# Minibinder design against a Rhodobacterales flavoprotein-like domain

The target is the fumarate reductase/succinate dehydrogenase flavoprotein-like C-terminal domain-containing protein from Rhodobacterales.

Target sequence: MLADLRNTMTNNVGVVRSASGLKQALRDIAKLETANRACQSFVNMTATATLIATAALLREESRGGHFRKDFPKTDNTQAHRSRLTLDQAMTVRAKIIENGP

Starting binder sequence: SREEEYRKSAKRLKRVLLGVADEDEDEEEDEEEVKKAGKMKNATLTVDGKKDTASMEVDGMTFPFPSEMALSNNLKQLLSQ

Modelled complex:
Amino acid sequence: MLADLRNTMTNNVGVVRSASGLKQALRDIAKLETANRACQSFVNMTATATLIATAALLREESRGGHFRKDFPKTDNTQAHRSRLTLDQAMTVRAKIIENGP
Amino acid sequence: SREEEYRKSAKRLKRVLLGVADEDEDEEEDEEEVKKAGKMKNATLTVDGKKDTASMEVDGMTFPFPSEMALSNNLKQLLSQ
């Protein structure tokens, strides 16, 4: 379970990111979370992964260490502070799962 | 220093996520008293798009990181154990 989550984050929430990869990561994270929901420490880690992947998905630009190959330019309209709650991230994840690939 | 602050932040976040104390000299004592990790109910991720810094807040505790990638790498390190 740990290796699967680590691989998901490395492969799709790593140095090069895209909307399709981030959506796939969220689906995979949710599947791992459901299969291991009795392990609270693991669920805490999938919650953290969900926040990271969702924030990256919503940030449609590239800047600093955040590189979205589908949005390769810096977008100064996104040069602001953004705040994402876990509830909001879970809602986005649920919608992605509902709509499928 | 900010570097020391970030190192402490990573250690503190590990304790919150895994429900374990510091893995150093206190691990034996802490493992005997360690309970299950608590559920994260009120978690927030803040990203400063201008400065590229990130901060995670869990149940009123704040965990600053020098970037979102630094936070992501911290999680990947925890998953490598």

All structures and binding effects described here are computed, not measured.

## The first strand and second helix

The first mutant changes binder Ala43 to Lys and Leu75 to Ile. Ala43, on the first strand, pairs backbones with target Leu86 and packs against it; Leu75, on the second helix, rests on target Met45, Thr48 and Ala49. The pair is expected to hurt binding. Lys43 adds target Ala47, Thr48 and Leu51 to its contacts, while Ile75 trades target Ala49 for Ile52. A charge among nonpolar residues or a β-branched residue in a helix could be responsible. The starting design remains the parent, the best design so far.

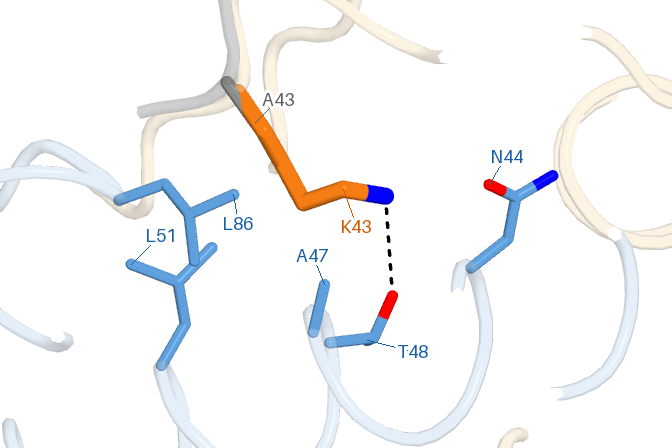
Binder Ala43 to Lys near target Ala47, Thr48, Leu51 and Leu86, with the old side chain gray, the new one orange and target residues blue. These views use one predicted model apiece and draw its polar contacts as dashes; some don't hold up in repeat predictions, and the text doesn't count them.

Next, binder Lys76 to Ile comes with Ser80 to Thr. Lys76 lies against target Met9, and Ser80 grazes target Arg6. The substitutions are predicted to be harmless but no help. Both contacts persist, suggesting that lysine's hydrocarbon stem serves the methionine as well as isoleucine does.

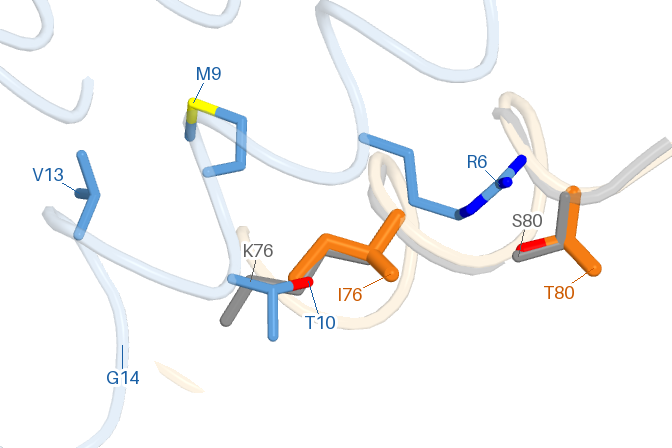
Binder Lys76 to Ile and Ser80 to Thr, with target Arg6, Met9 and Thr10.

Binder Ala43 to Glu, beside target Leu86, is paired with Asp52 to Tyr. On the second strand, Asp52 forms a salt bridge with target Arg59 and a hydrogen bond to the backbone of target Gly65. This mutant is expected to be a much weaker binder. It cannot be placed reliably on the target, so no contacts show which substitution is responsible.

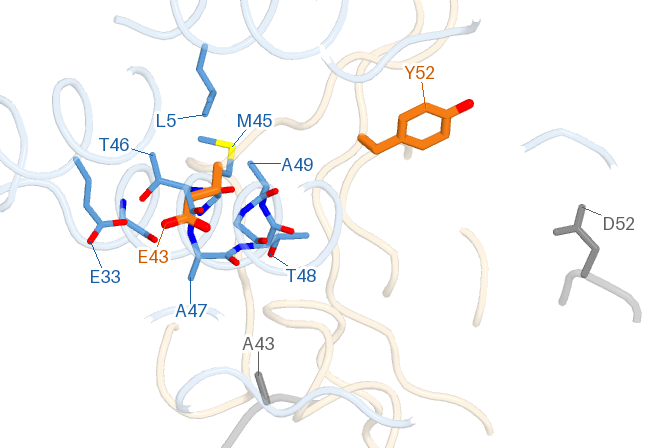
Binder Ala43 to Glu and Asp52 to Tyr, overlaid on the parent's pose, with target Met45, Ala47 and Thr48.

Binder Ala70 to Glu and Ser80 to Gln both alter the second helix. Ala70 has no lasting target contact, and Ser80 only brushes target Arg6. Predicted affinity stays about level. Glu70 finds no partner and Gln80 still just reaches the arginine, so both positions seem peripheral.

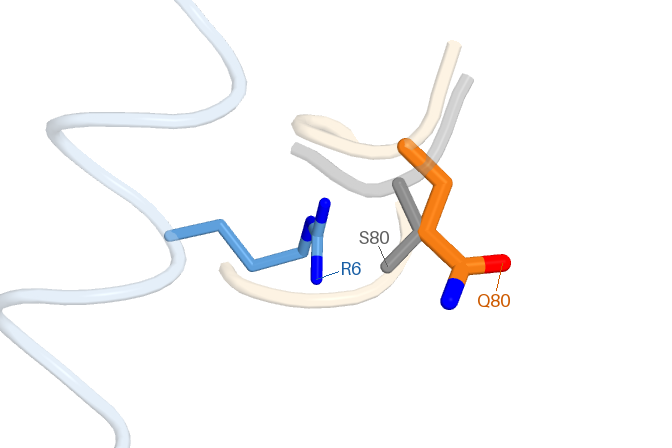
Binder Ser80 to Gln beside target Arg6.

Another mutant combines binder Leu71 to Lys and Gln81 to Tyr. Leu71 packs against target Ile52, while the terminal Gln81 skims target Leu2. The pair is expected to reduce affinity sharply. Lys71 leaves the isoleucine and grazes target Arg17, Tyr81 has no stable partner, and the salt bridges from binder Glu68 to target Arg17 and binder Asp52 to target Arg59 disappear. Replacing a hydrophobic contact with a positive charge near an arginine is the likelier cause, though it is not tested alone.

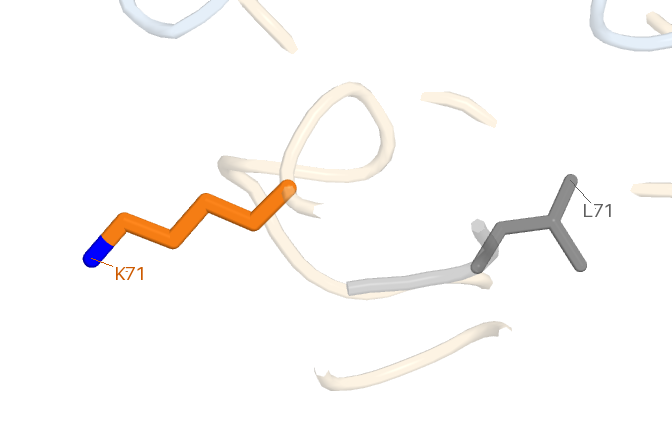
Binder Leu71 to Lys, with the parent overlaid on the mutant's pose.

## The loops and neighbouring contacts

Still on the starting design, binder Ala37 to Ser accompanies Leu78 to Met. Ala37, in a loop, sits against target Gln40 and Ser41, and Leu78 lightly touches target Met45. Little change in binding is expected. Ser37 only brushes target Gln40 and Asn44, and Met78 stays marginal. New packing of binder Leu17 on target Thr48 and binder Met56 on target Leu51 may offset the looser loop.

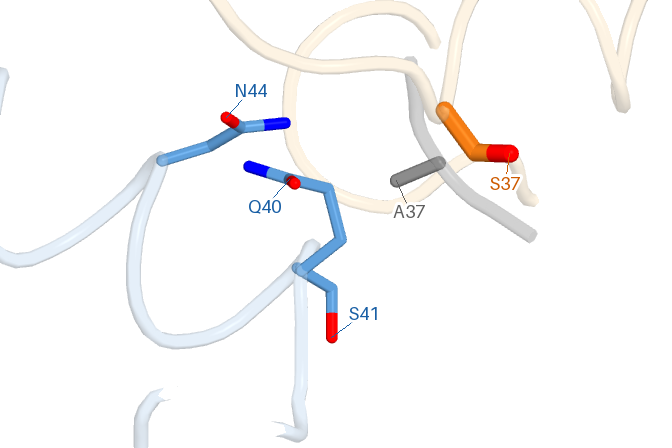
Binder Ala37 to Ser with target Gln40, Ser41 and Asn44.

Binder Gly49 to Ala is tried with Ser72 to Leu. Gly49, just past the first strand, makes backbone hydrogen bonds to target Arg63 and His80, and the helical Ser72 touches target Ile52. This mutant is expected to be a stronger binder and becomes the parent. Leu72 spans target Met9 and Ile52, and binder Lys76 gains a hydrogen bond to target Thr10. Ala49 keeps only the histidine bond, binder Lys50 loosens from target Ala79, and binder Asp52 loses its salt bridge and hydrogen bond. Added hydrophobic packing plausibly outweighs these losses, although neither substitution is isolated.

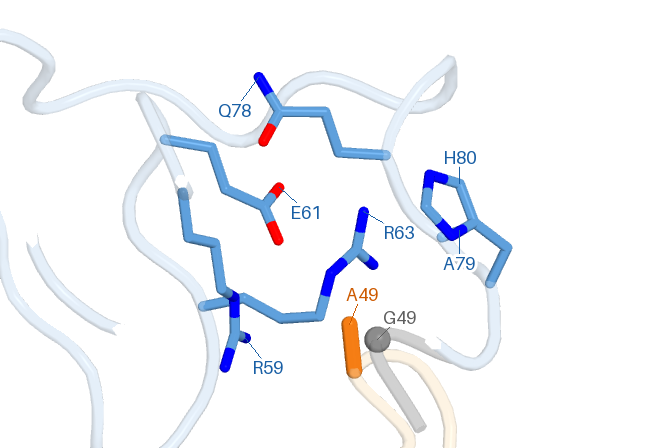
Binder Gly49 to Ala with target Arg59, Arg63, Ala79 and His80.

The next substitutions are binder Lys39 to Glu and Asn74 to Phe. Lys39 leans from its loop onto target Gln40, whereas Asn74 has no persistent target contact. Together they are expected to enhance affinity, and both are carried into the new parent. Glu39 merely grazes target Gln40 and Asn44, and Phe74 finds no steady partner. Binder Leu78 settles onto target Met45, while binder Leu72 leaves target Ile52. These shifts do not clearly explain the gain.

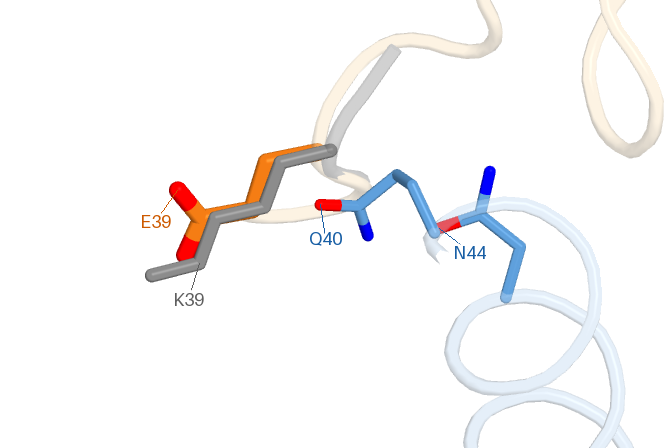
Binder Lys39 to Glu near target Gln40 and Asn44.

Binder Val47 to Ile comes with Asp59 to Asn. Val47 pairs its backbone with target Ser82, and the loop residue Asp59 makes no regular target contact. The predicted effect is neutral. Ile47 keeps the pairing, probably because both β-branched residues suit a strand, and Asn59 remains unengaged.

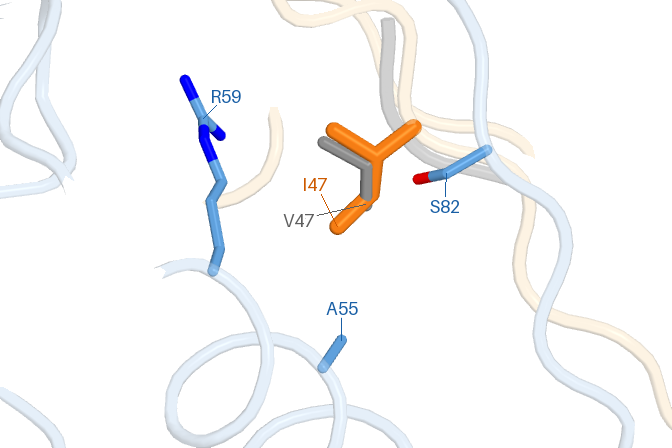
Binder Val47 to Ile with target Ala55, Arg59 and Ser82.

Binder Met40 to Tyr is combined with Asp52 to Glu. In this parent, the loop residue Met40 rests on target Asn44, and Asp52 scarcely reaches target Gly65. The combination is predicted to be harmful. Tyr40 adds packing on target Ala47 and Thr48, hydrogen bonding to the latter, and Glu52 meets target Gly64. However, binder Leu78 loses target Met45. The bulky ring may shift how the binder sits, but the contacts leave the cause uncertain.

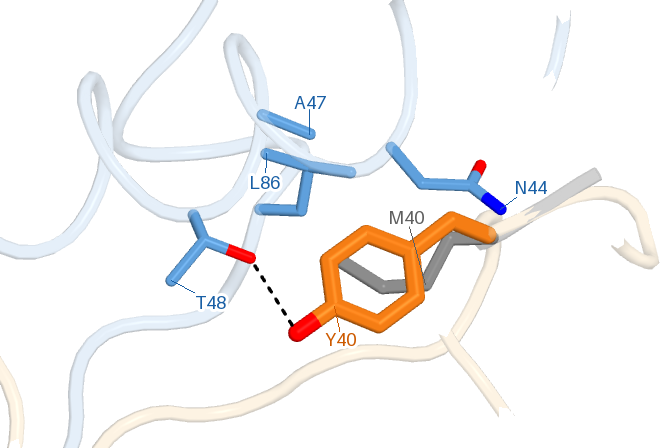
Binder Met40 to Tyr among target Asn44, Ala47, Thr48 and Leu86.

## The first helix and the strand pairing

Binder Leu18 to Ile is paired with Glu32 to Gly. Leu18, on the first helix, contacts target Met45, while Glu32 has no steady partner on the target. Binding is expected to be about the same. Ile18 keeps the methionine and adds target Ser41, and Gly32 stays unengaged, so either hydrophobic isomer appears adequate at position 18.

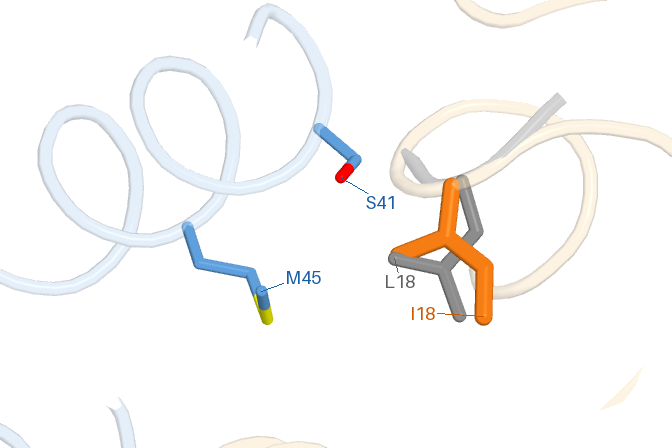
Binder Leu18 to Ile beside target Ser41 and Met45.

Binder Leu18 to Ile and Val47 to Ile are then combined, at the contacts with target Met45 and Ser82 respectively. They are predicted to be harmless, with no clear benefit. Ile18 again adds target Ser41 and Ile47 holds the backbone pairing, leaving the interface chemistry much as it was.

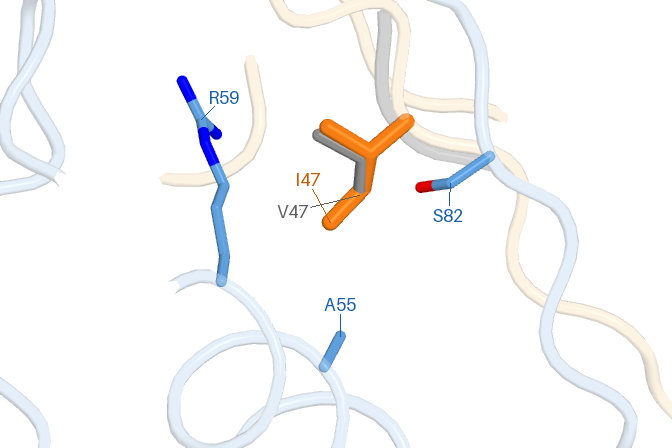
Binder Val47 to Ile near target Ala55, Arg59 and Ser82.

Binder Lys11 to Arg accompanies Val47 to Ile. Lys11, on the first helix, lacks a lasting target contact, and Val47 pairs with target Ser82. Computed binding hardly moves. Arg11 preserves the charge without finding a partner, and the strand pairing survives.

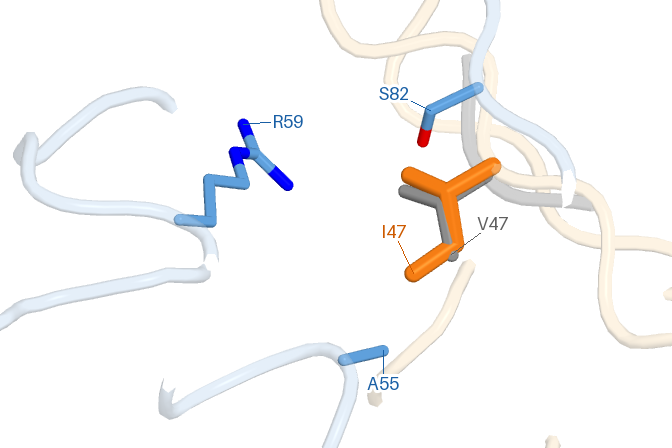
Target Ala55, Arg59 and Ser82 around binder Val47 to Ile.

Binder Leu18 to Ile is next tried with Glu28 to Asp. Leu18 lies on target Met45, and Glu28 sits in a loop without stable target contacts. This mutant is expected to match the parent. Asp28 stays free, and Ile18 again reaches target Ser41, a contact that seems to be worth little.

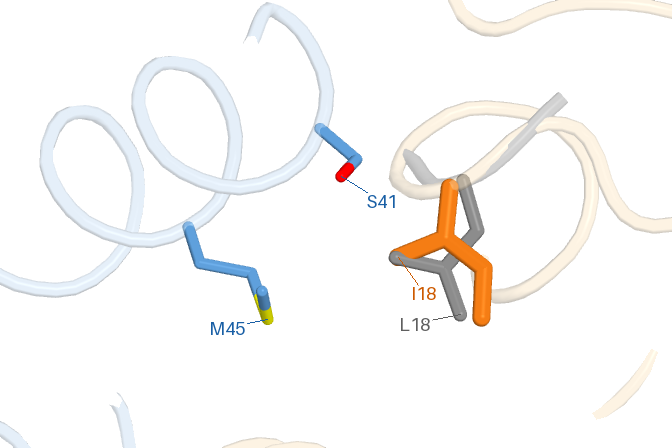
Binder Leu18 to Ile with target Ser41 and Met45.

Binder Glu28 to Asp and Val47 to Ile alter the same free loop position and the partner of target Ser82. No appreciable change in affinity is predicted. Both residues behave as before, consistent with conservative substitutions, and neither is carried forward.

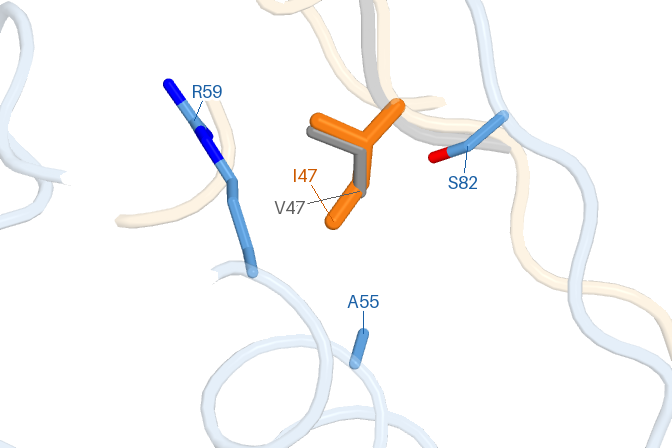
Binder Val47 to Ile alongside target Ala55, Arg59 and Ser82.

## Loop, strand and helix edges

Binder Ala37 to Thr and Lys50 to Tyr change the loops flanking the first strand. Ala37 packs against target Gln40 and Ser41, and Lys50 skims target Arg63 and Ala79. The pair is expected to hurt binding. Thr37 loses the serine, and Tyr50 only brushes target Ala79 and His80. Serine at binder position 37 also lost that contact with no net penalty, so this loss alone is an incomplete explanation.

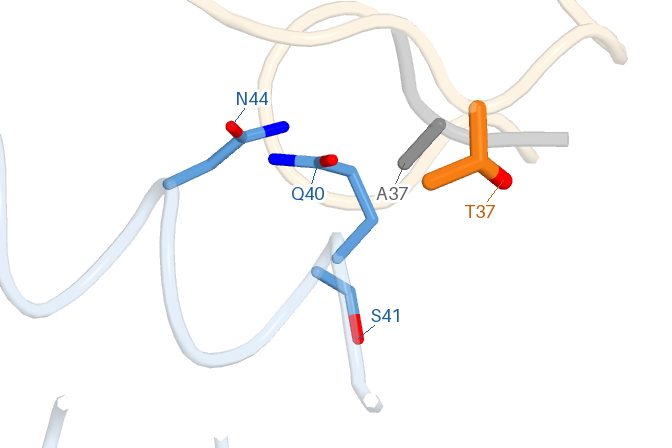
Binder Ala37 to Thr with target Gln40, Ser41 and Asn44.

Binder Asp48 to Asn comes with Leu79 to Pro. Asp48, on the first strand, forms a salt bridge with target Arg81; Leu79, near the second helix's end, nestles among target Leu2, Leu5, Arg6 and Met45. The mutant is expected to be a weaker binder. Asn48 touches its arginine without the charge pairing, and Pro79 only grazes target Leu2 and Arg6. Either loss could matter, and proline may also distort the helix. New backbone hydrogen bonds from binder Lys76 and Leu78 to target Arg6 apparently do not compensate.

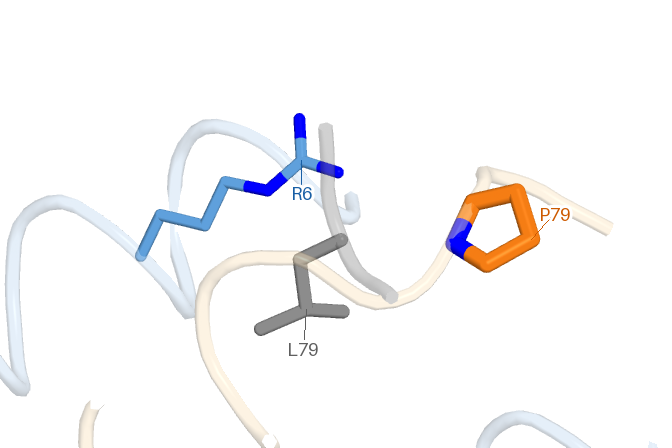
Binder Leu79 to Pro near target Arg6, with the parent overlaid on the mutant's pose.

## The whole interface

The best design carries Lys39 to Glu, Gly49 to Ala, Ser72 to Leu and Asn74 to Phe. It is expected to be a much stronger binder than the starting design, and its interface is modelled with confidence.

Final binder sequence: SREEEYRKSAKRLKRVLLGVADEDEDEEEDEEEVKKAGEMKNATLTVDAKKDTASMEVDGMTFPFPSEMALLNFLKQLLSQ

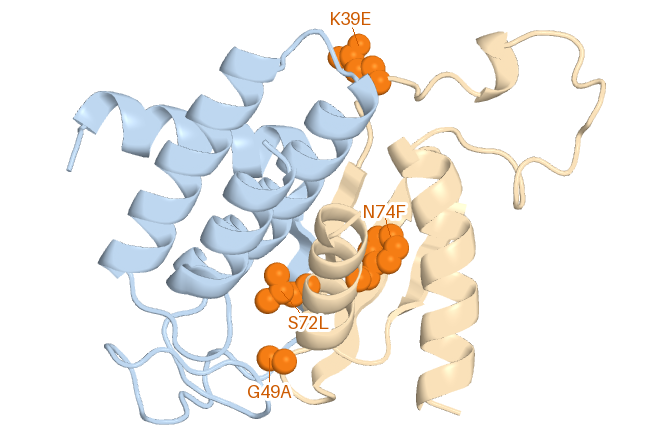
The final complex, with the target pale blue, the binder pale orange and side chains that differ from the start as orange spheres.

The predictions favor a binder whose residues 43, 45, 47 and 49 pair backbones with target Leu86, Leu84, Ser82 and His80. Valine and isoleucine serve equally at 47. Acidic side chains at binder positions 48, 57 and 68 complement target Arg81, Arg83 and Arg17.

They also favor a hydrophobic helix face: binder Leu71 on target Ile52, binder Leu72 on target Met9, and binder Leu75, Leu78 and Leu79 around target Met45, joined by leucine or isoleucine at 18. Binder Leu17, Gly38 and Met40 hold target Asn44.

With the caveat that every substitution was tested in a pair, the predictions argue against charge at binder position 43, lysine at 71, proline at 79 and removing the charge at 48. Larger side chains at 40 and 52 also appear only in mutants predicted to be weaker, even where they add contacts.